# Mutations in a minibinder against a DUF2591 domain-containing protein

The target is a DUF2591 domain-containing protein from Gammaproteobacteria.

Target sequence: MNVNQLSHEQLDYWVARARCIALTPAAEGAGYLYTPQPGLAPRRWAPSRYWSRGGPIIEAAHIDLNWDWESSGQWSASMDPDINTQGGTMLEAAMRAYVISQLGDEVG

Starting binder: MSRELRRKRRLVRDFFKNTFYEALAFYEENSEFFDKLVSGKKPTEKEINQFLKDMKDLKKFQKDNFKKLLKEVL

Computed backbone of the complex, before any changes:
């Protein structure tokens, strides 16, 4: 599956795969849970929607973000070498770039 | 000494960064509860109690982490 076509939920899944984080499906609603440490309660895993999870990834991976208001108002993310992605939010664009940087532009 | 100072600075920085990100996660995880309050919809007693428990758990977690930090740097 092309990373540029992933939904938020699919993108969150592949970010976790890239980081070797084990996920379980949320019991109610959409999305995934992870356990931050053994013995702790599961927490939501949504780096494409939650700055608390995606922000540290952006910082550590040195992901560039740019608002592209000349092309109908999308966020662009870029990483070396030649990784360029887009999304409706900063986190969506950034996590897409991160997945490509770790796993390539095709997953699944 | 310089290495010990760098170690303490790293521990303090990591504590504050972790504390910030967990508080942000609490807000993000409960955004629908907050939206319900703003919209005038009444949350159920179960929802209120779960929110209060999660808040209490977060406060305890942060307090415990700070005590651990003090033991490591003092």
């Amino acid at each position: 599956m092309n990373v540029n076509q992933l939904s938020h939920e699919q993108l969150d899944y592949w970010v976790a795969r890239a980081r070797c984080i084990a996920l379980t499906p949320a019991a109610e609603g959409a999305g995934y849970l992870y356990t931050p440490q053994p013995g702790l309660a599961p927490r939501r895993w949504a780096p494409s929607r939650y700055w608390s999870r995606g922000g540290p990834i952006i910082e550590a991976a040195h992901i560039d973000l740019n608002w592209d208001w000349e092309s109908s108002g999308q966020w662009s993310a870029s990483m070396d070498p030649d990784i360029n992605t887009q999304g409706g939010t900063m986190l969506e664009a950034a996590m897409r770039a991160y997945v490509i940087s770790q796993l390539g532009d095709e997953v699944g | 000494m310089s290495r010990e100072l760098r170690r303490k600075r790293r521990l303090v920085r990591d504590f504050f960064k972790n504390t910030f990100y967990e508080a942000l996660a609490f807000y993000e995880e409960n955004s629908e509860f907050f939206d319900k309050l703003v919209s005038g919809k009444k949350p159920t007693e179960k929802e209120i109690n779960q929110f209060l428990k999660d808040m209490k758990d977060l406060k305890k977690f942060q307090k415990d982490n700070f005590k651990k930090l003090l033991k490591e740097v003092l």

All structures and binding effects described here are computed predictions, not measurements.

## Trial 1: histidine in place of Tyr21

This mutation is predicted to impair binding. In the parent, Tyr21 of the first helix rests against target Ser52 and Pro56, whereas the variant cannot be placed reliably. The smaller, polar histidine may cover this patch less well.

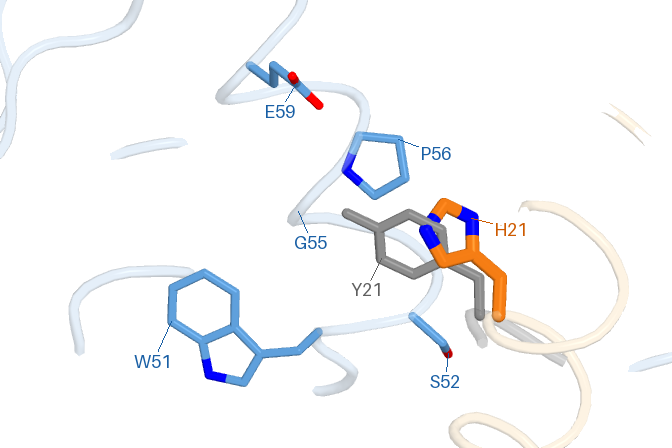
Histidine (orange) in place of Tyr21 (gray), with target Trp51, Ser52 and Pro56 (blue). Each close-up shows one of several predicted models, with close polar atoms joined by dashes; a bond that most other predictions lack is treated as absent in the text.

## Trial 2: aspartate in place of Glu22, valine in place of Leu24, leucine in place of Ala25

The variant underperforms in silico. The parent's Glu22 forms salt bridges with target Arg43 and Arg53, Leu24 lies against target Trp51 and Ser52, and Ala25 grazes the surface. With no dependable model of the new complex, the cause is unresolved.

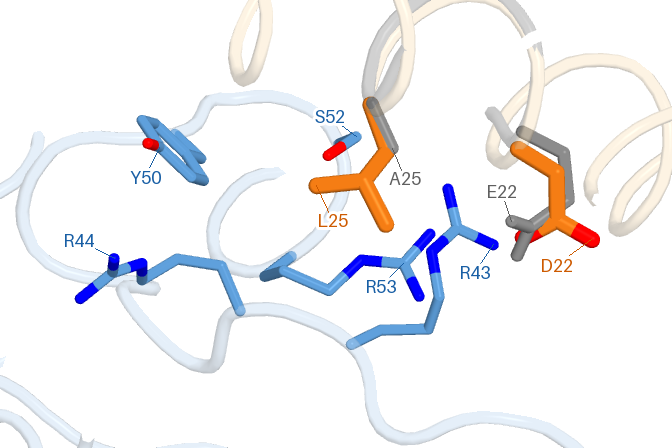
Aspartate and leucine in place of Glu22 and Ala25, with target Arg43, Ser52 and Arg53.

## Trial 3: valine in place of Tyr21, leucine in place of Asp64

This pair gives a better predicted binder, which becomes the parent. Val21 keeps target Ser52 but loses Pro56. On the binder's second helix, Leu64 meets target Leu40 where aspartate had no lasting contact, and Asp57 settles against target Ala41. The added hydrophobic packing may explain the gain, though neither mutation is tested alone.

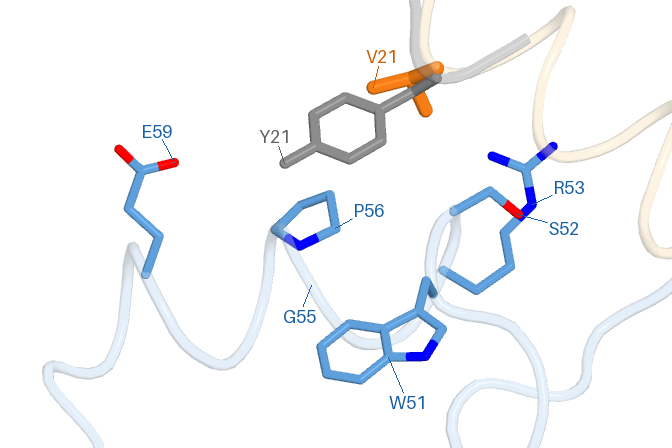
Valine in place of Tyr21, with target Ser52 and Pro56.

## Trial 4: arginine in place of Glu22

The charge reversal is predicted to diminish binding sharply. Glu22 pairs with target Arg43 and Arg53 and makes a backbone hydrogen bond to the former. Arginine would probably repel both, and no reliable binding mode emerges.

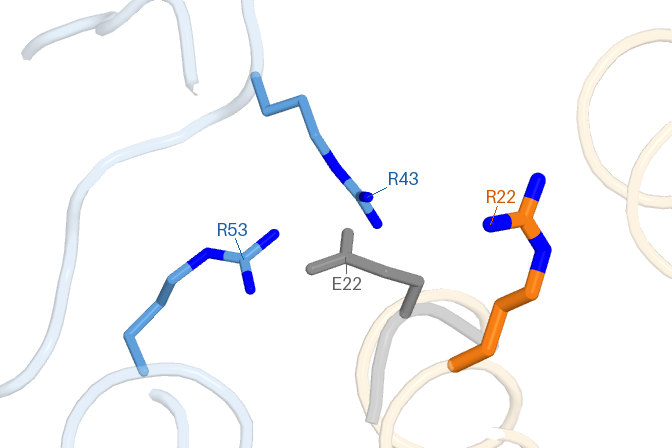
Arginine in place of Glu22, with target Arg43 and Arg53.

## Trial 5: isoleucine in place of Phe26

The variant is superior by the score and is carried forward. Both side chains only brush target Arg43, but that arginine trades its salt bridge with binder Glu22 for one with binder Asp54. The benefit may therefore be indirect.

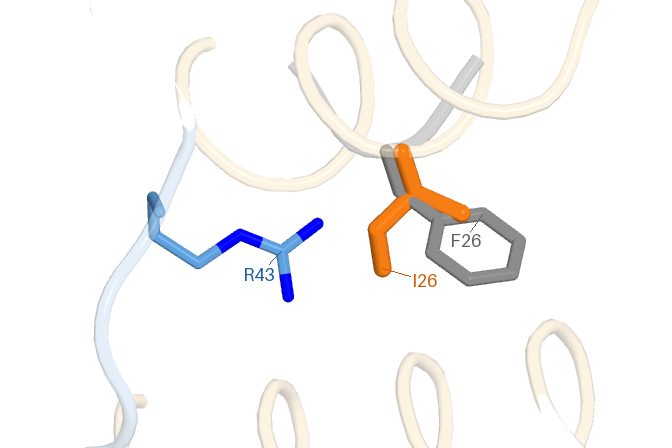
Isoleucine in place of Phe26, with target Arg43.

## Trial 6: arginine in place of Glu4, tryptophan in place of Val21, glutamine in place of Glu47

Together these mutations are predicted to boost binding, and all are kept. Valine reaches only target Ser52, while the broad indole of Trp21 spans Trp51, Ser52, Gly55 and Pro56 on the target's helical surface. Binder Asp57 loses target Ala41. Binder positions 4 and 47 make no lasting contact before or after, so tryptophan is the likeliest contributor, although it is not isolated.

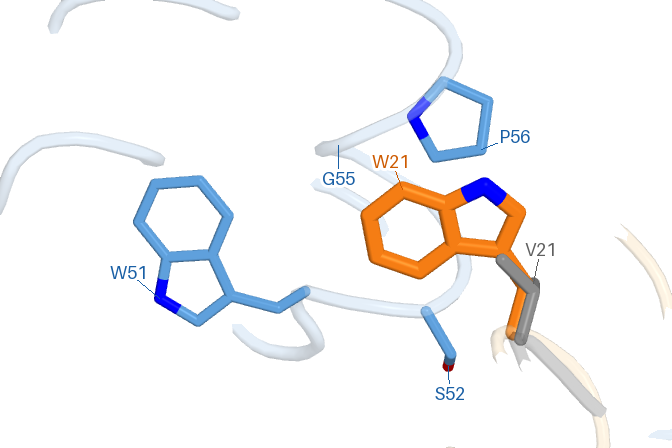
Tryptophan in place of Val21, with target Trp51, Ser52, Gly55 and Pro56.

## Trial 7: glutamine in place of Asp54

The result is a far poorer predicted binder. The neutral amide cannot keep the salt bridge to target Arg43, which pairs again with binder Glu22. Binder Leu64 and Asn65 also lose target Leu40 and Gln37, suggesting that Asp54 anchors the second helix.

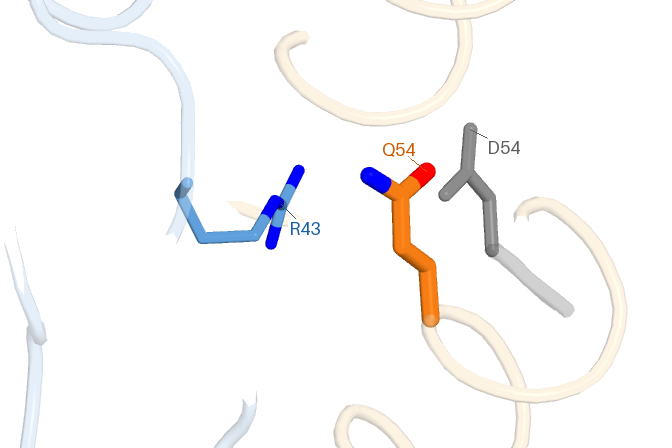
Glutamine in place of Asp54, with target Arg43.

## Trial 8: glutamate in place of Asp54, leucine in place of Asp57, threonine in place of Lys68

This combination is far inferior by the score. Glu54 still pairs with target Arg43, and Leu57 gains packing against target Ala41. Thr68 loses a glancing contact with target Gln37, and binder Lys60 replaces Leu64 against target Leu40. These modest shifts do not readily explain so large a drop.

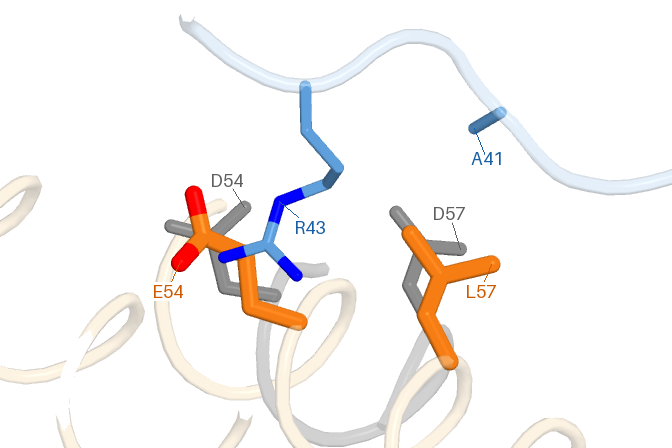
Glutamate and leucine in place of Asp54 and Asp57, with target Ala41 and Arg43.

## Trial 9: tyrosine in place of Glu22, threonine in place of Ala25

In silico, the variant underperforms by a wide margin. Tyr22 lies against target Pro36, Leu40 and Arg43, hydrogen bonding to the last, while Thr25 meets target Arg43 and bonds to Ser52. These additions apparently cannot offset the lost salt bridge to target Arg53, possible crowding at binder position 25, or both.

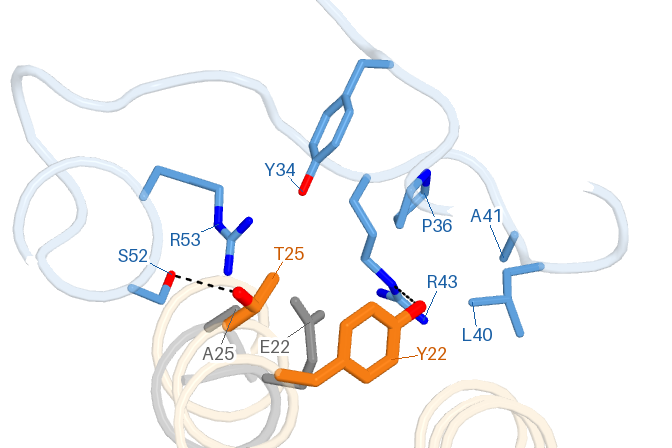
Tyrosine and threonine in place of Glu22 and Ala25, with target Pro36, Leu40, Arg43, Ser52 and Arg53.

## Trial 10: phenylalanine in place of Glu28

This mutation is predicted to impair binding severely. Glu28 rests on target Tyr50 and hydrogen bonds to the backbone of target Trp51 and Ser52, as well as the serine's hydroxyl. Phenylalanine touches all three residues but makes none of these bonds, which probably accounts for the loss.

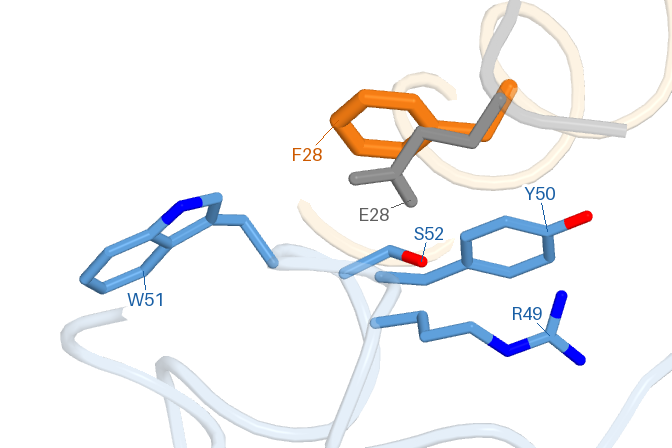
Phenylalanine in place of Glu28, with target Tyr50, Trp51 and Ser52.

## Trial 11: glycine in place of Ala23 and Ala25, valine in place of Ile26

Predicted binding is essentially unchanged, and the parent is retained. These binder positions touch the target lightly or not at all, before and after. Salt bridges gained from binder Glu22 and Glu29 to target Arg43 and Arg53, respectively, bring no net advantage.

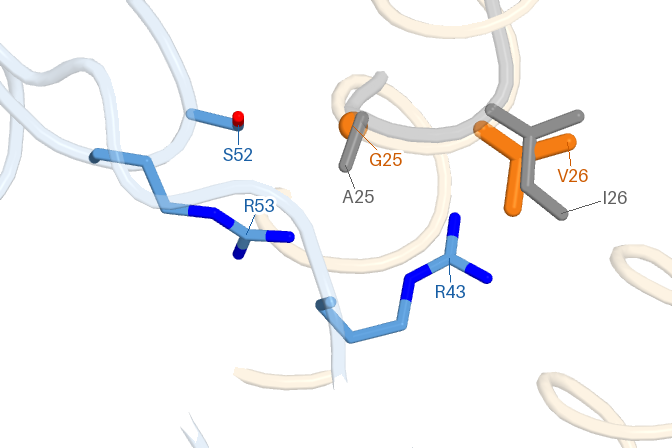
Glycine and valine in place of Ala25 and Ile26, with target Arg43, Ser52 and Arg53.

## Trial 12: tryptophan in place of Glu22

The variant is a poorer predicted binder. Trp22 exchanges the salt bridge to target Arg53 for packing against Pro36, Leu40 and Arg43 in the target's loop. Binder Glu29 picks up Arg53 but loses its bond to the target Arg44 backbone, and binder Leu64 leaves Leu40. Charge seems more useful here than bulk.

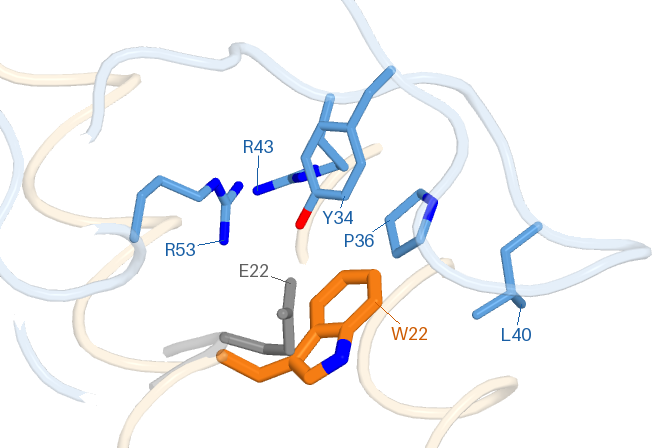
Tryptophan in place of Glu22, with target Pro36, Leu40, Arg43 and Arg53.

## Trial 13: histidine in place of Leu24, serine in place of Phe61

These mutations are predicted to diminish binding. His24 only skims target Trp51 and Ser52, where leucine sits closely. Ser61 keeps phenylalanine's contact with target Leu40, but binder Leu64 loses that residue and binder Asp54 loses its salt bridge. Either polar replacement could loosen the hydrophobic packing.

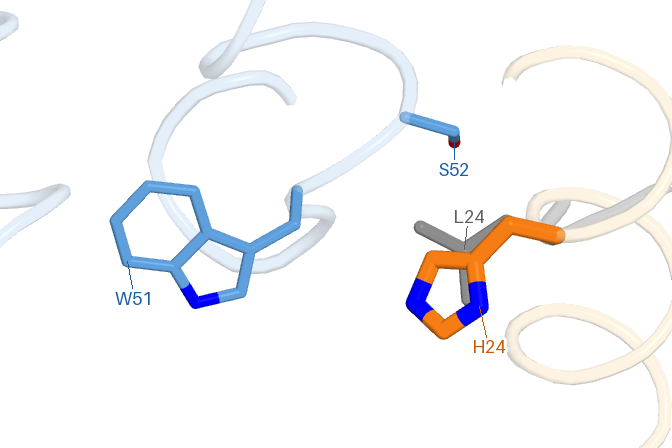
Histidine in place of Leu24, with target Trp51 and Ser52.

## Trial 14: histidine in place of Ala25, phenylalanine in place of Glu29, glutamine in place of Asn65

By the score, this variant is greatly inferior. His25 pushes in among target Arg43, Arg44, Tyr50 and Arg53. Phe29 still touches target Arg44 but forfeits the bond to its backbone, while Gln65 preserves the bond to target Gln37. Target Arg43 loses salt bridges to binder positions 29 and 54 and regains only Glu22, a plausible source of the decline.

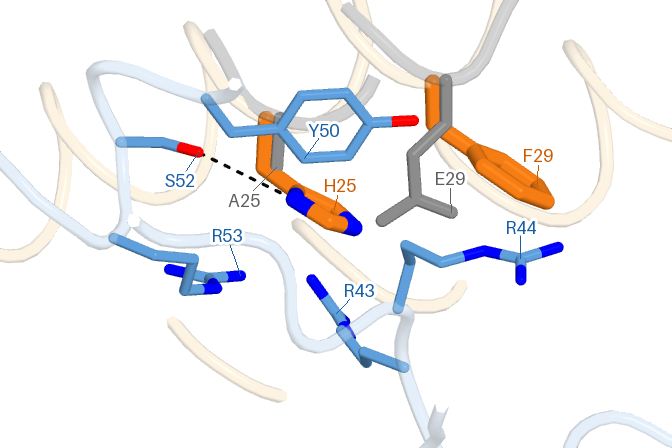
Histidine and phenylalanine in place of Ala25 and Glu29, with target Arg43, Arg44, Tyr50 and Arg53.

## Trial 15: leucine in place of Ala25, isoleucine in place of Asp54, phenylalanine in place of Lys68

The design heavily underperforms the parent in silico. Leu25 adds packing against target Arg43, Tyr50 and Arg53, but neither Ile54 nor Phe68 engages the target. As in trial 7, the Asp54 salt bridge disappears along with contacts from binder Leu64 and Asn65, suggesting a shared cause.

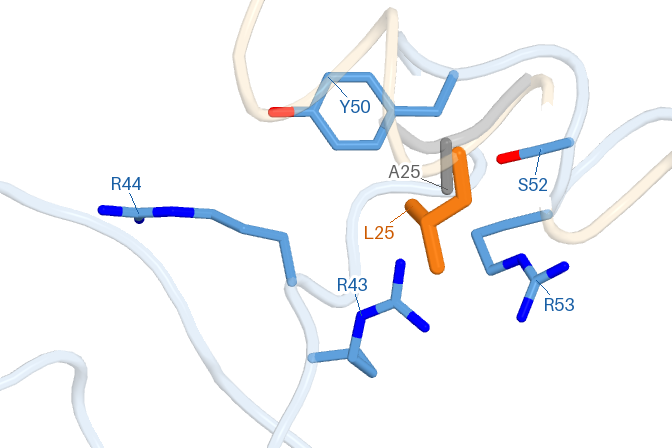
Leucine in place of Ala25, with target Arg43, Tyr50 and Arg53.

## Trial 16: lysine in place of Glu28, methionine in place of Lys46, tyrosine in place of Lys60

This set yields a much poorer predicted binder, whose placement on the target is uncertain. The parent's Lys46 makes no lasting contact and Lys60 only grazes target Leu40. Suspicion thus falls on binder Lys28, whose side chain cannot accept hydrogen bonds from the target backbone as glutamate can.

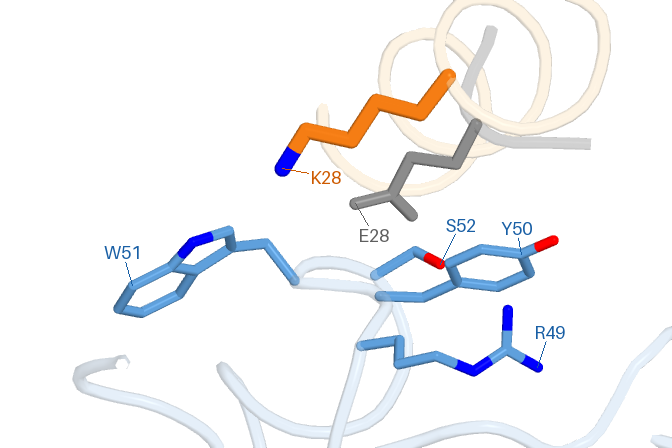
Lysine in place of Glu28, superimposed on the parent's pose, with target Tyr50, Trp51 and Ser52.

## The final design and the target's preferences

The best design is the trial 6 variant, a far better predicted binder than the start, with a confidently modelled interface.

Final binder: MSRRLRRKRRLVRDFFKNTFWEALAIYEENSEFFDKLVSGKKPTEKQINQFLKDMKDLKKFQKLNFKKLLKEVL

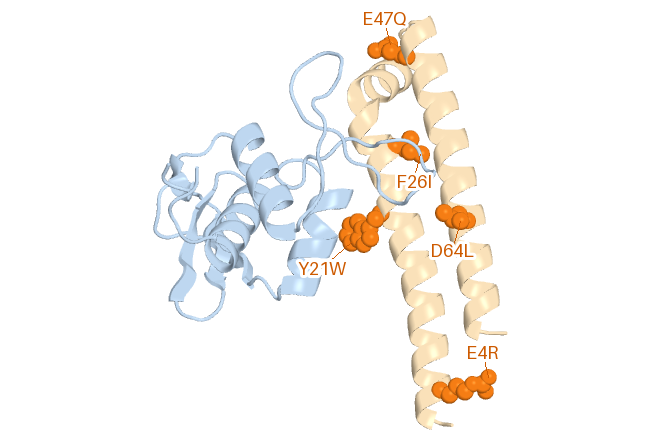
The final complex, with the target pale blue, the binder pale orange and side chains that differ from the start as orange spheres.

On the binder's first helix, the predictions favor hydrophobic Trp21 and Leu24 against the target's helical patch around Trp51 and Ser52, with Glu28 bonding to the backbone there. They also favor complementary charges: binder Glu22 faces target Arg53, and binder Glu29 and Asp54 face target Arg43. Binder Lys17, never varied, pairs with target Glu59. On the second helix, nonpolar Phe61 and Leu64 cover target Leu40, and the Asn65 amide bonds to target Gln37.

The predictions disfavor removing or reversing the negative charge at binder positions 22, 28 and 54, even in exchange for more packing. Binder position 25 is probably best kept small, and positions 24 and 61 nonpolar, although that evidence comes only from combined mutations.